# Design review: a minibinder against an Acidobacteriota single-stranded DNA-binding protein

Target, the single-stranded DNA-binding protein: MNRVILIGFLGKDAEVKTTRQNAAFTVLSLATSRRWKNRDTGEYQSQTTWHRCIVWGKLGNFAAGLTKGAHVQLEGEIRTRQYQPKADSGTGQKSITEVRVTSLTKLDRSKKPAEDAA

Starting design, a helical minibinder of 65 residues: PSEEEIGEAFFEAFVEQMAVPDLSPRQMFRIAERRVMRRFGVSKRELRAIILREFGRNFARYMHN

Modelled complex:
Amino acid sequence: MNRVILIGFLGKDAEVKTTRQNAAFTVLSLATSRRWKNRDTGEYQSQTTWHRCIVWGKLGNFAAGLTKGAHVQLEGEIRTRQYQPKADSGTGQKSITEVRVTSLTKLDRSKKPAEDAA
Amino acid sequence: PSEEEIGEAFFEAFVEQMAVPDLSPRQMFRIAERRVMRRFGVSKRELRAIILREFGRNFARYMHN
């Protein structure tokens, strides 16, 4: 089983890219946060994690219209691939962890009047 | 500081609030807004204009009047 569900906000506009075979895909930069209590101080701390999310096909066309600050929920699988950072750097291959998105929903409730009271 | 820098600082402050339990998105927005106003010395009106330019309508519902 390889499945991840993420709920967060885009930190950049969606980026449309193409493979060498001219297949289009959309890249999303999704922010999520976690929080924990510091046992020594009793204070809460938080950390933001950035997820590179890859969206193919018709779902990718929908994703291409998303802009920075969009609130989304997505589901997919975690994938790791190799890449070369720069041809002239002399560095060996690097790995990158991405999410291949299989479902994507914009959580914008623009028409509902129910605002948070707090 | 550029509008891009201010917008990014706002976004980072806002996303940090996602980790706080029982905050509404409006409360998250207000906390981030206040922090950025203090950090950069910008008015609420100035910051909201920057947010609209940098993020479009994605945060607009938290700016209700």

The site is a face of β-strands bordered by loops. Binder helix 1 lies across the strands, setting Phe11, Phe14, Val15 and Met18 against a largely nonpolar patch around target Phe9, Ala31 and Trp50, while binder Ala19 and Pro21 reach toward target Arg35. Binder helices 3 and 4 meet the target segment from Thr67 to Ala70.

All structures and binding effects here come from modelled interfaces, not from measurement. Each mutant carries substitutions in the binder and is compared with the current lead, the best design up to that point.

## The loop contacts and the strand face

The F55Y mutant is scored against the starting design, and its predicted binding is better. Binder Phe55 rests against target Lys68 alone, whereas Tyr55 also reaches Gly69. The added hydroxyl forms no identified hydrogen bond, so the benefit probably comes from fuller coverage of this segment. F55Y is carried forward.

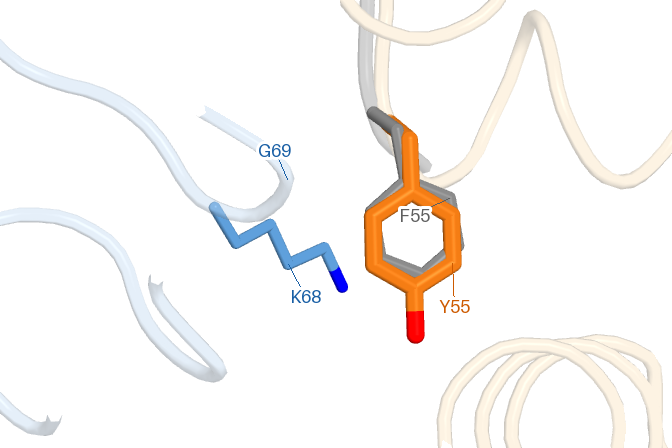
F55Y beside target Lys68 and Gly69, with the old side chain gray, the new one orange and target residues blue. Throughout, dashed lines are the polar contacts of just the one model drawn; some don't hold up in repeat predictions, and the text doesn't count them.

For V15Q, the prediction is a large setback. Binder Val15 sits against target Phe9 and Ala31 and makes a backbone hydrogen bond to Ser33; with glutamine, the binder cannot be placed reliably. A longer, polar side chain likely fits poorly on this nonpolar patch, and Val15 stays.

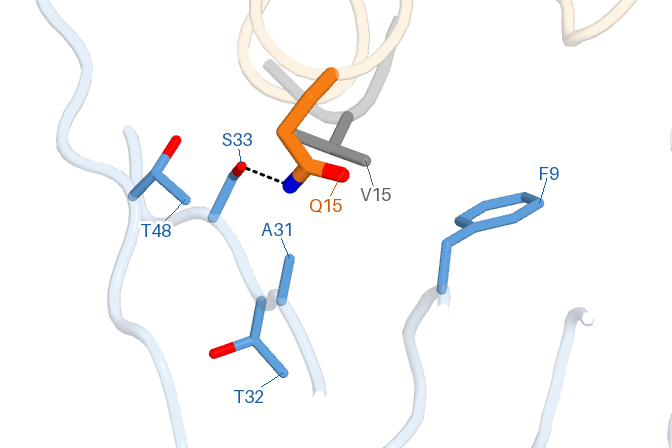
V15Q with target Phe9, Ala31 and Ser33.

Relative to the current lead, R61K makes the modelled interaction neither stronger nor weaker. Binder Arg61 leans on target Asp108, while lysine only grazes Leu107, Asp108 and Arg109. Either the contact matters little or the retained positive charge suffices. The lead keeps Arg61.

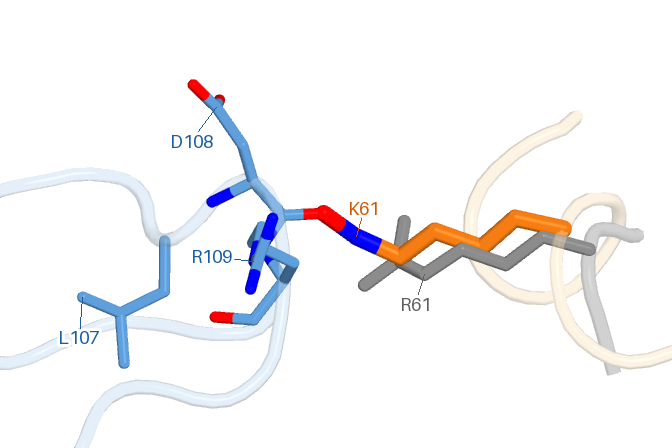
R61K near target Leu107, Asp108 and Arg109.

Taken on its own, N58L appears to disfavor predicted binding strongly. Binder Asn58 hydrogen-bonds to target Thr67 and the backbone of Lys68, and touches Gly69. Leucine is similar in size but cannot form those side-chain bonds, which may be why the mutant has no dependable binding mode. It is dropped.

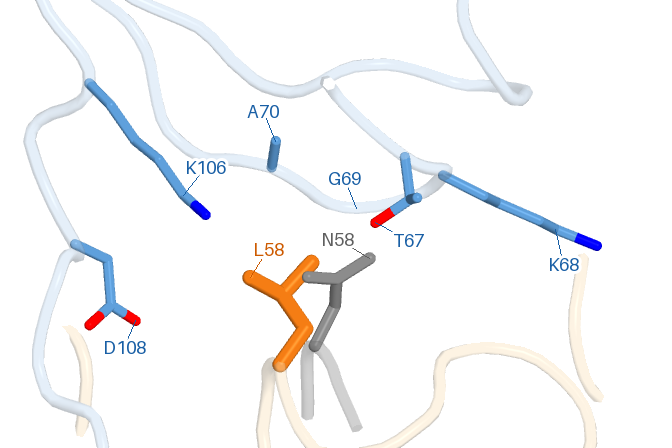
N58L beside the target segment from Thr67 to Ala70.

With F59Y, the binder is expected to hold the target far more loosely. Binder Phe59 lies against target Gly69, whose lack of a side chain lets a ring approach the backbone. The mutant's placement is uncertain, but there may be neither room nor a partner for a hydroxyl here. Phe59 is retained.

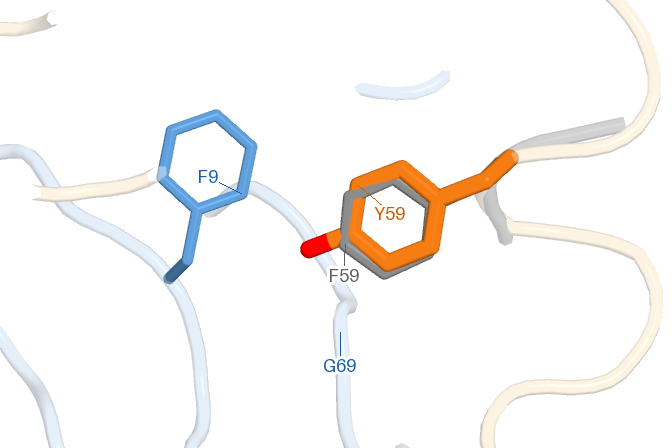
F59Y with target Phe9 and Gly69.

The E54D mutant is weighed against the current lead, and its computed binding is about equivalent. Binder Glu54 makes a salt bridge and a backbone hydrogen bond with target Lys68, which the shorter aspartate hardly reaches. Meanwhile, binder Met28 and Phe59 gain contact with target Phe9. The salt bridge may be dispensable, or the new packing may offset its loss. Glu54 stays.

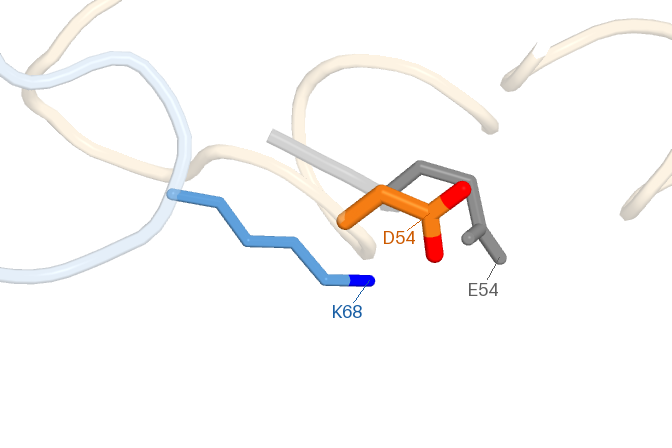
E54D next to target Lys68.

Y55A amounts to a predicted setback. The ring of binder Tyr55 covers target Lys68 and Gly69, and without it the complex has no well-defined arrangement. Tyrosine outperforms both phenylalanine and alanine, suggesting that reach across this segment is useful, and it remains in the lead.

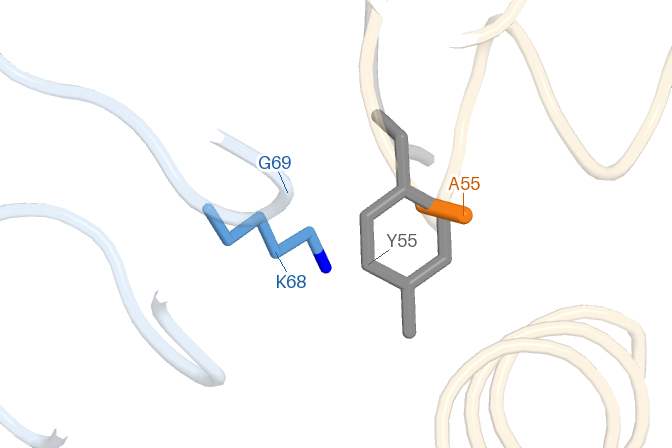
Y55A laid onto the earlier design's pose, with target Lys68 and Gly69.

Compared with the current lead, A19L makes the predicted interaction much weaker. Binder Ala19 nestles against target Ser33, Arg34 and Arg35, whereas the leucine mutant finds no convincing position. The helix probably runs too close to the strand to admit a bulky side chain, so alanine is kept.

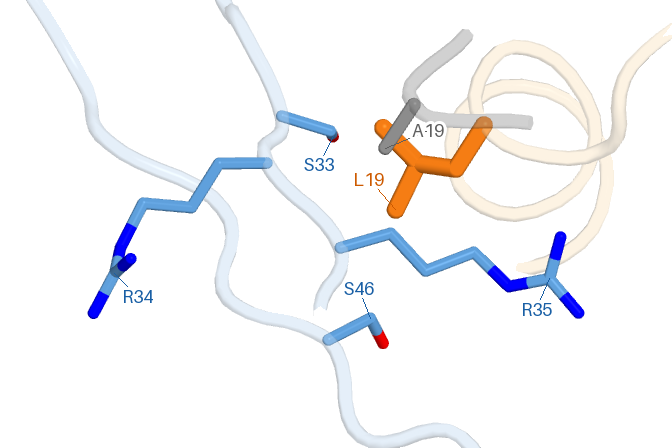
A19L with target Ser33, Arg34, Arg35 and Ser46.

## Helix 1 and the surrounding rim

Taken as a pair, M18Q+P25L appears to favor predicted binding strongly. Binder Met18 contacts target Gly8, Phe9, Thr32 and Ser33; Gln18 keeps the Phe9 contact and adds a hydrogen bond to the backbone of target Ala31. In helix 2, binder Pro25 has no consistent partner, but Leu25 meets target His71. Binder Arg61 loses its packing against target Asp108.

An amide that satisfies a strand's backbone and a leucine that covers a histidine ring could each help, and their shares cannot be separated. Both enter the lead.

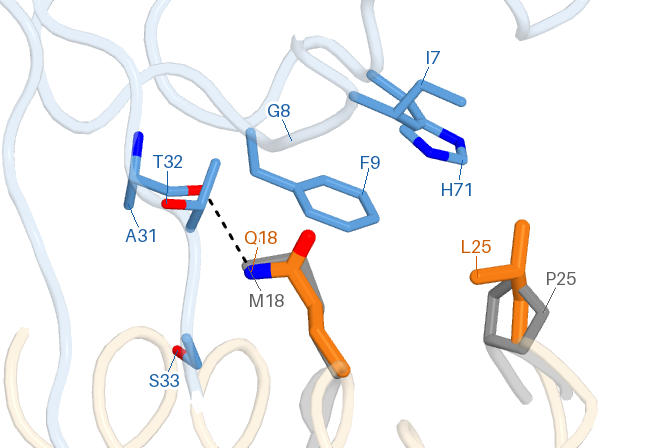
M18Q+P25L with target Phe9, Ala31 and His71.

With F11Y+V20M+L25A, the binder is predicted to bind far more loosely. In the lead, binder Phe11 fits among target Phe9, Leu10, Gly11, Ala31 and Trp50, binder Val20 touches target Arg35, and binder Leu25 covers target His71. The mutant yields no trustworthy pose. A hydroxyl in the nonpolar patch and lost leucine packing are both plausible causes, but no substitution is isolated, and none is kept.

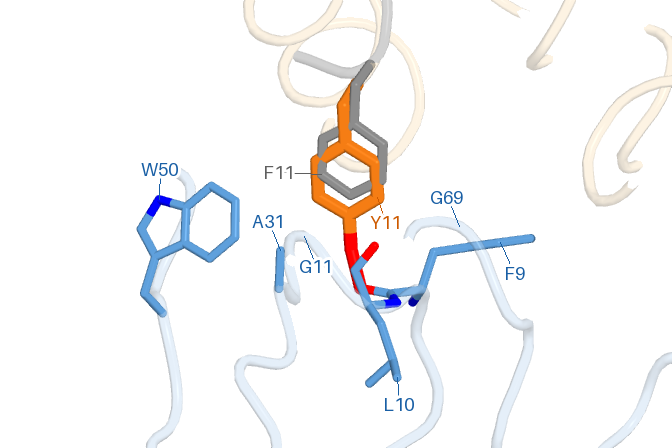
F11Y from the triple mutant, with target Phe9, Ala31 and Trp50.

The E16S+A19H+R61Q mutant is judged far worse than the current lead in computed binding. Binder residue 16 only skims target Ser33, Ser46 and Thr48 in either form, and binder Gln61 settles against target Arg109, which arginine merely brushes. Binder His19 gains a hydrogen bond to the backbone of target Ser33 but loses alanine's contact with Arg35. Together with A19L, this suggests that bulk at position 19 costs more than a hydrogen bond repays, though the other substitutions may contribute. The lead is unchanged.

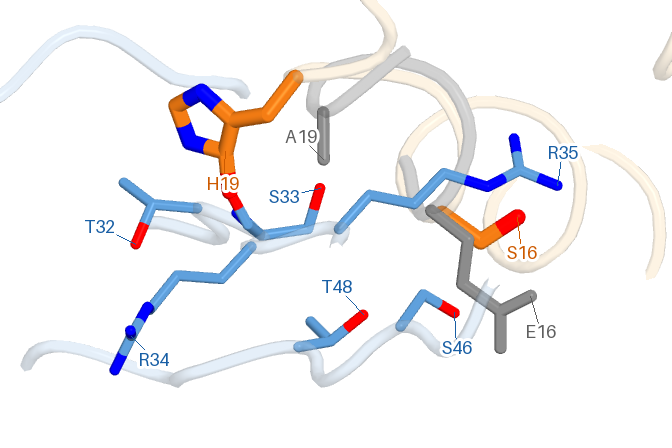
E16S+A19H with target Ser33, Arg34, Arg35, Ser46 and Thr48.

The modelled verdict on F11M+E16Q is a setback. Binder Met11 makes only glancing contact with target Phe9, Leu10, Trp50 and Gly69, in place of phenylalanine's close packing. Binder Gln16 remains as peripheral as glutamate, and binder Arg61 gains a hydrogen bond to the backbone of target Asp108. Loss of the broad, rigid ring is the likelier cause, and the pair is set aside.

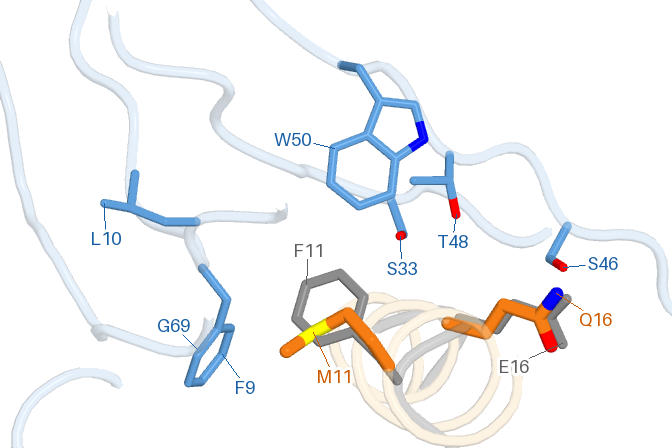
F11M+E16Q with target Phe9, Leu10, Thr48 and Trp50.

Relative to the current lead, E12M+D22G+N65D makes the predicted interaction stronger. Binder Glu12 has no lasting contact, whereas Met12 lies against target Thr48 and Trp50, where a flexible nonpolar chain suits the indole ring. Binder loop positions 22 and 65 have no steady partner before or after. The methionine offers the most visible explanation, but indirect effects from the loops cannot be excluded. All three are carried forward.

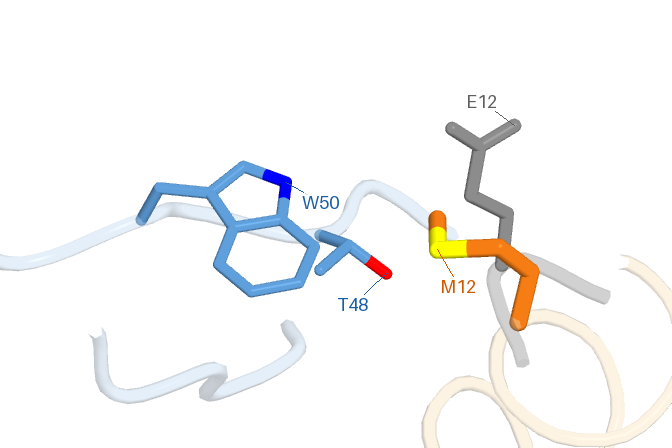
E12M with target Thr48 and Trp50.

## The backbone hydrogen bonds

By itself, N58Y appears strongly unfavorable for modelled binding. Binder Tyr58 keeps a hydrogen bond to target Thr67 and spreads over Thr67 to Ala70 and Asp108, but loses asparagine's bond to the backbone of target Lys68. Since leucine also fares badly, the compact amide's bonding geometry seems more valuable than extra surface. Asn58 stays.

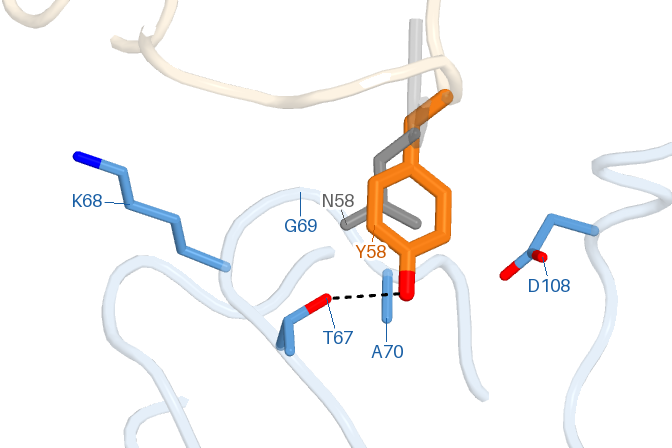
N58Y with target Thr67 to Ala70 and Asp108.

Carrying Q18E+L25I+R61W, the binder is expected to bind more loosely. Binder Glu18 still touches target Phe9 but loses the hydrogen bond to the Ala31 backbone, plausibly because a carboxylate lacks glutamine's donor group. Binder Ile25 scarcely reaches target His71, and binder Trp61 stays marginal, near target Arg109 and Lys111. Both contacts gained with M18Q+P25L are eroded, so either could be responsible. The mutant is dropped.

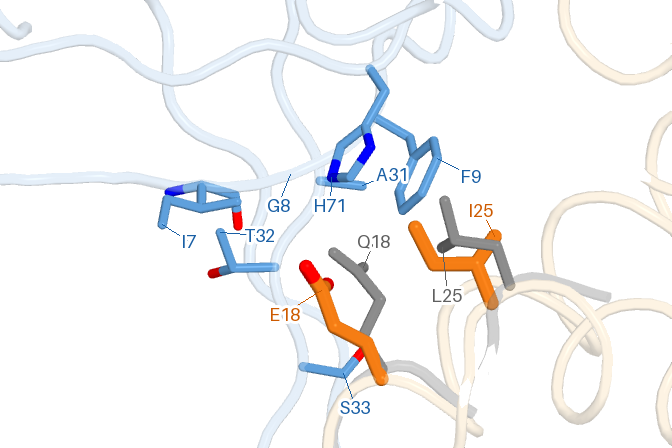
Q18E+L25I with target Phe9, Ala31 and His71.

The Q18F+R61D mutant is scored against the current lead, and its predicted binding is worse. Binder Phe18 contacts target Ile7 and Phe9 but gives up the bond to Ala31. Binder Asp61 lies against target Arg109, which arginine only grazes. The result fits a preference for a hydrogen bond over added nonpolar bulk at position 18, although R61D confounds that reading. Neither is adopted.

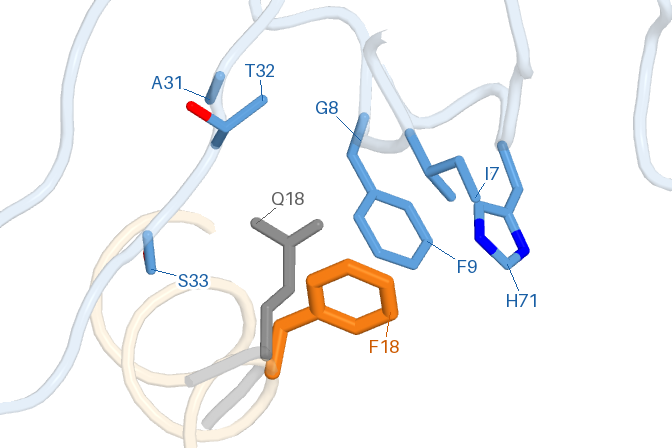
Q18F with target Ile7, Phe9 and Ala31.

## The aromatic contacts near target Trp50 and Gly69

For F11Y alone, the prediction is a large setback. Of the target residues surrounding binder Phe11, tyrosine retains only Trp50. The binder shifts, and its Tyr55 loses contact with target Gly69. The patch apparently cannot accommodate the hydroxyl, which could also be enough to explain the F11Y+V20M+L25A result. Phe11 is retained.

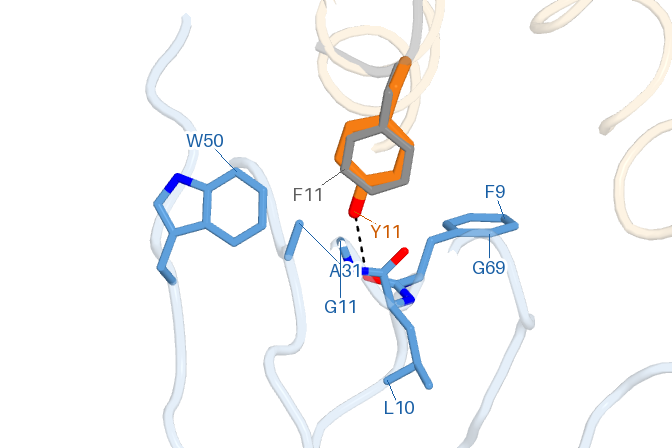
F11Y with target Phe9, Leu10, Gly11, Ala31 and Trp50.

Against the current lead, F59K makes the computed interaction much weaker. The flat ring of binder Phe59 on target Gly69 gives way to a flexible, charged chain, and no reliable docking emerges. As with F59Y, the inference is that this spot tolerates polar groups poorly. The lead keeps Phe59.

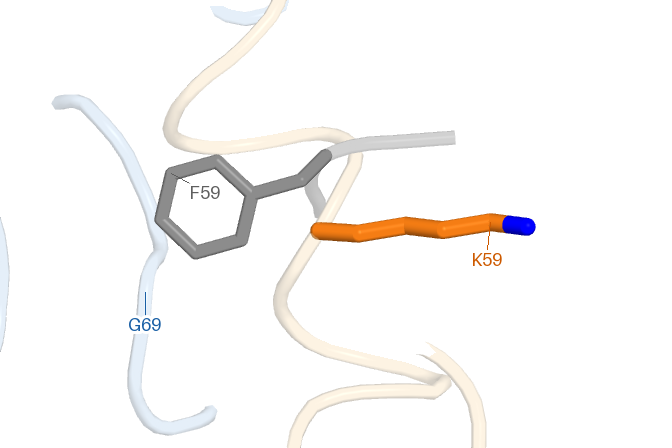
F59K laid onto the earlier design's pose, beside target Gly69.

Taken on its own, F11H appears to disfavor predicted binding heavily. The binder adopts a different pose, with its His11 against target Ser29 and Trp50 and no longer on Phe9, Leu10, Gly11 or Ala31. A smaller, more polar ring seems unable to replace phenylalanine in this nonpolar setting, and the substitution is discarded.

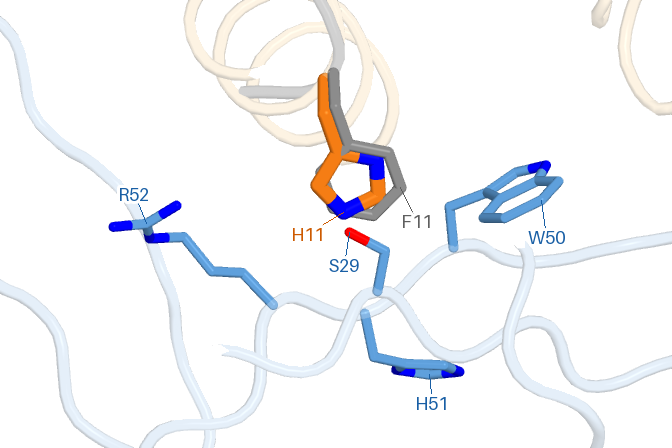
F11H with the old binder laid onto the new pose, showing target Ser29, Trp50, His51 and Arg52.

## The whole interface

The best design overall is the lead established by E12M+D22G+N65D: PSEEEIGEAFFMAFVEQQAVPGLSLRQMFRIAERRVMRRFGVSKRELRAIILREYGRNFARYMHD

It differs from the start by E12M+M18Q+D22G+P25L+F55Y+N65D. Its predicted binding is far better than that of the starting design, and its interface is modelled with confidence.

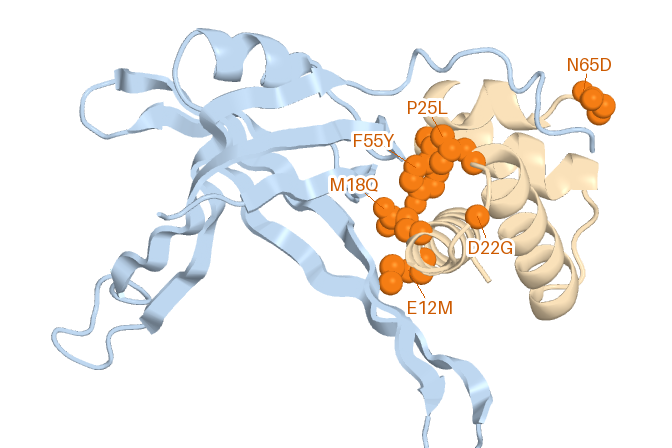
The final complex, with the target pale blue, the binder pale orange and side chains that differ from the start as orange spheres.

On the strand face, the predictions favor a closely fitted, mostly nonpolar helix. Binder position 11 needs phenylalanine against target Phe9 and Trp50, since tyrosine and histidine both disturb the pose and methionine packs loosely. Binder Val15 and Ala19 are best kept compact. Binder Phe14 and Pro21 also make contact but are untested.

Around that core, the favored design has binder Met12 on target Thr48 and Trp50, binder Gln18 bonded to the backbone of target Ala31, and binder Leu25 on target His71. The support for each comes only from combined substitutions.

Along target Thr67 to Ala70, the predictions favor binder Tyr55 for coverage, Asn58 for its hydrogen bonds and Phe59 for a nonpolar ring on glycine. Binder positions 54 and 61 tolerate conservative changes without predicted gain. The changes to avoid are polar groups at binder positions 11, 15 and 59, bulk at 19, truncation at 55, and trading the amides at 18 or 58 for larger nonpolar surfaces.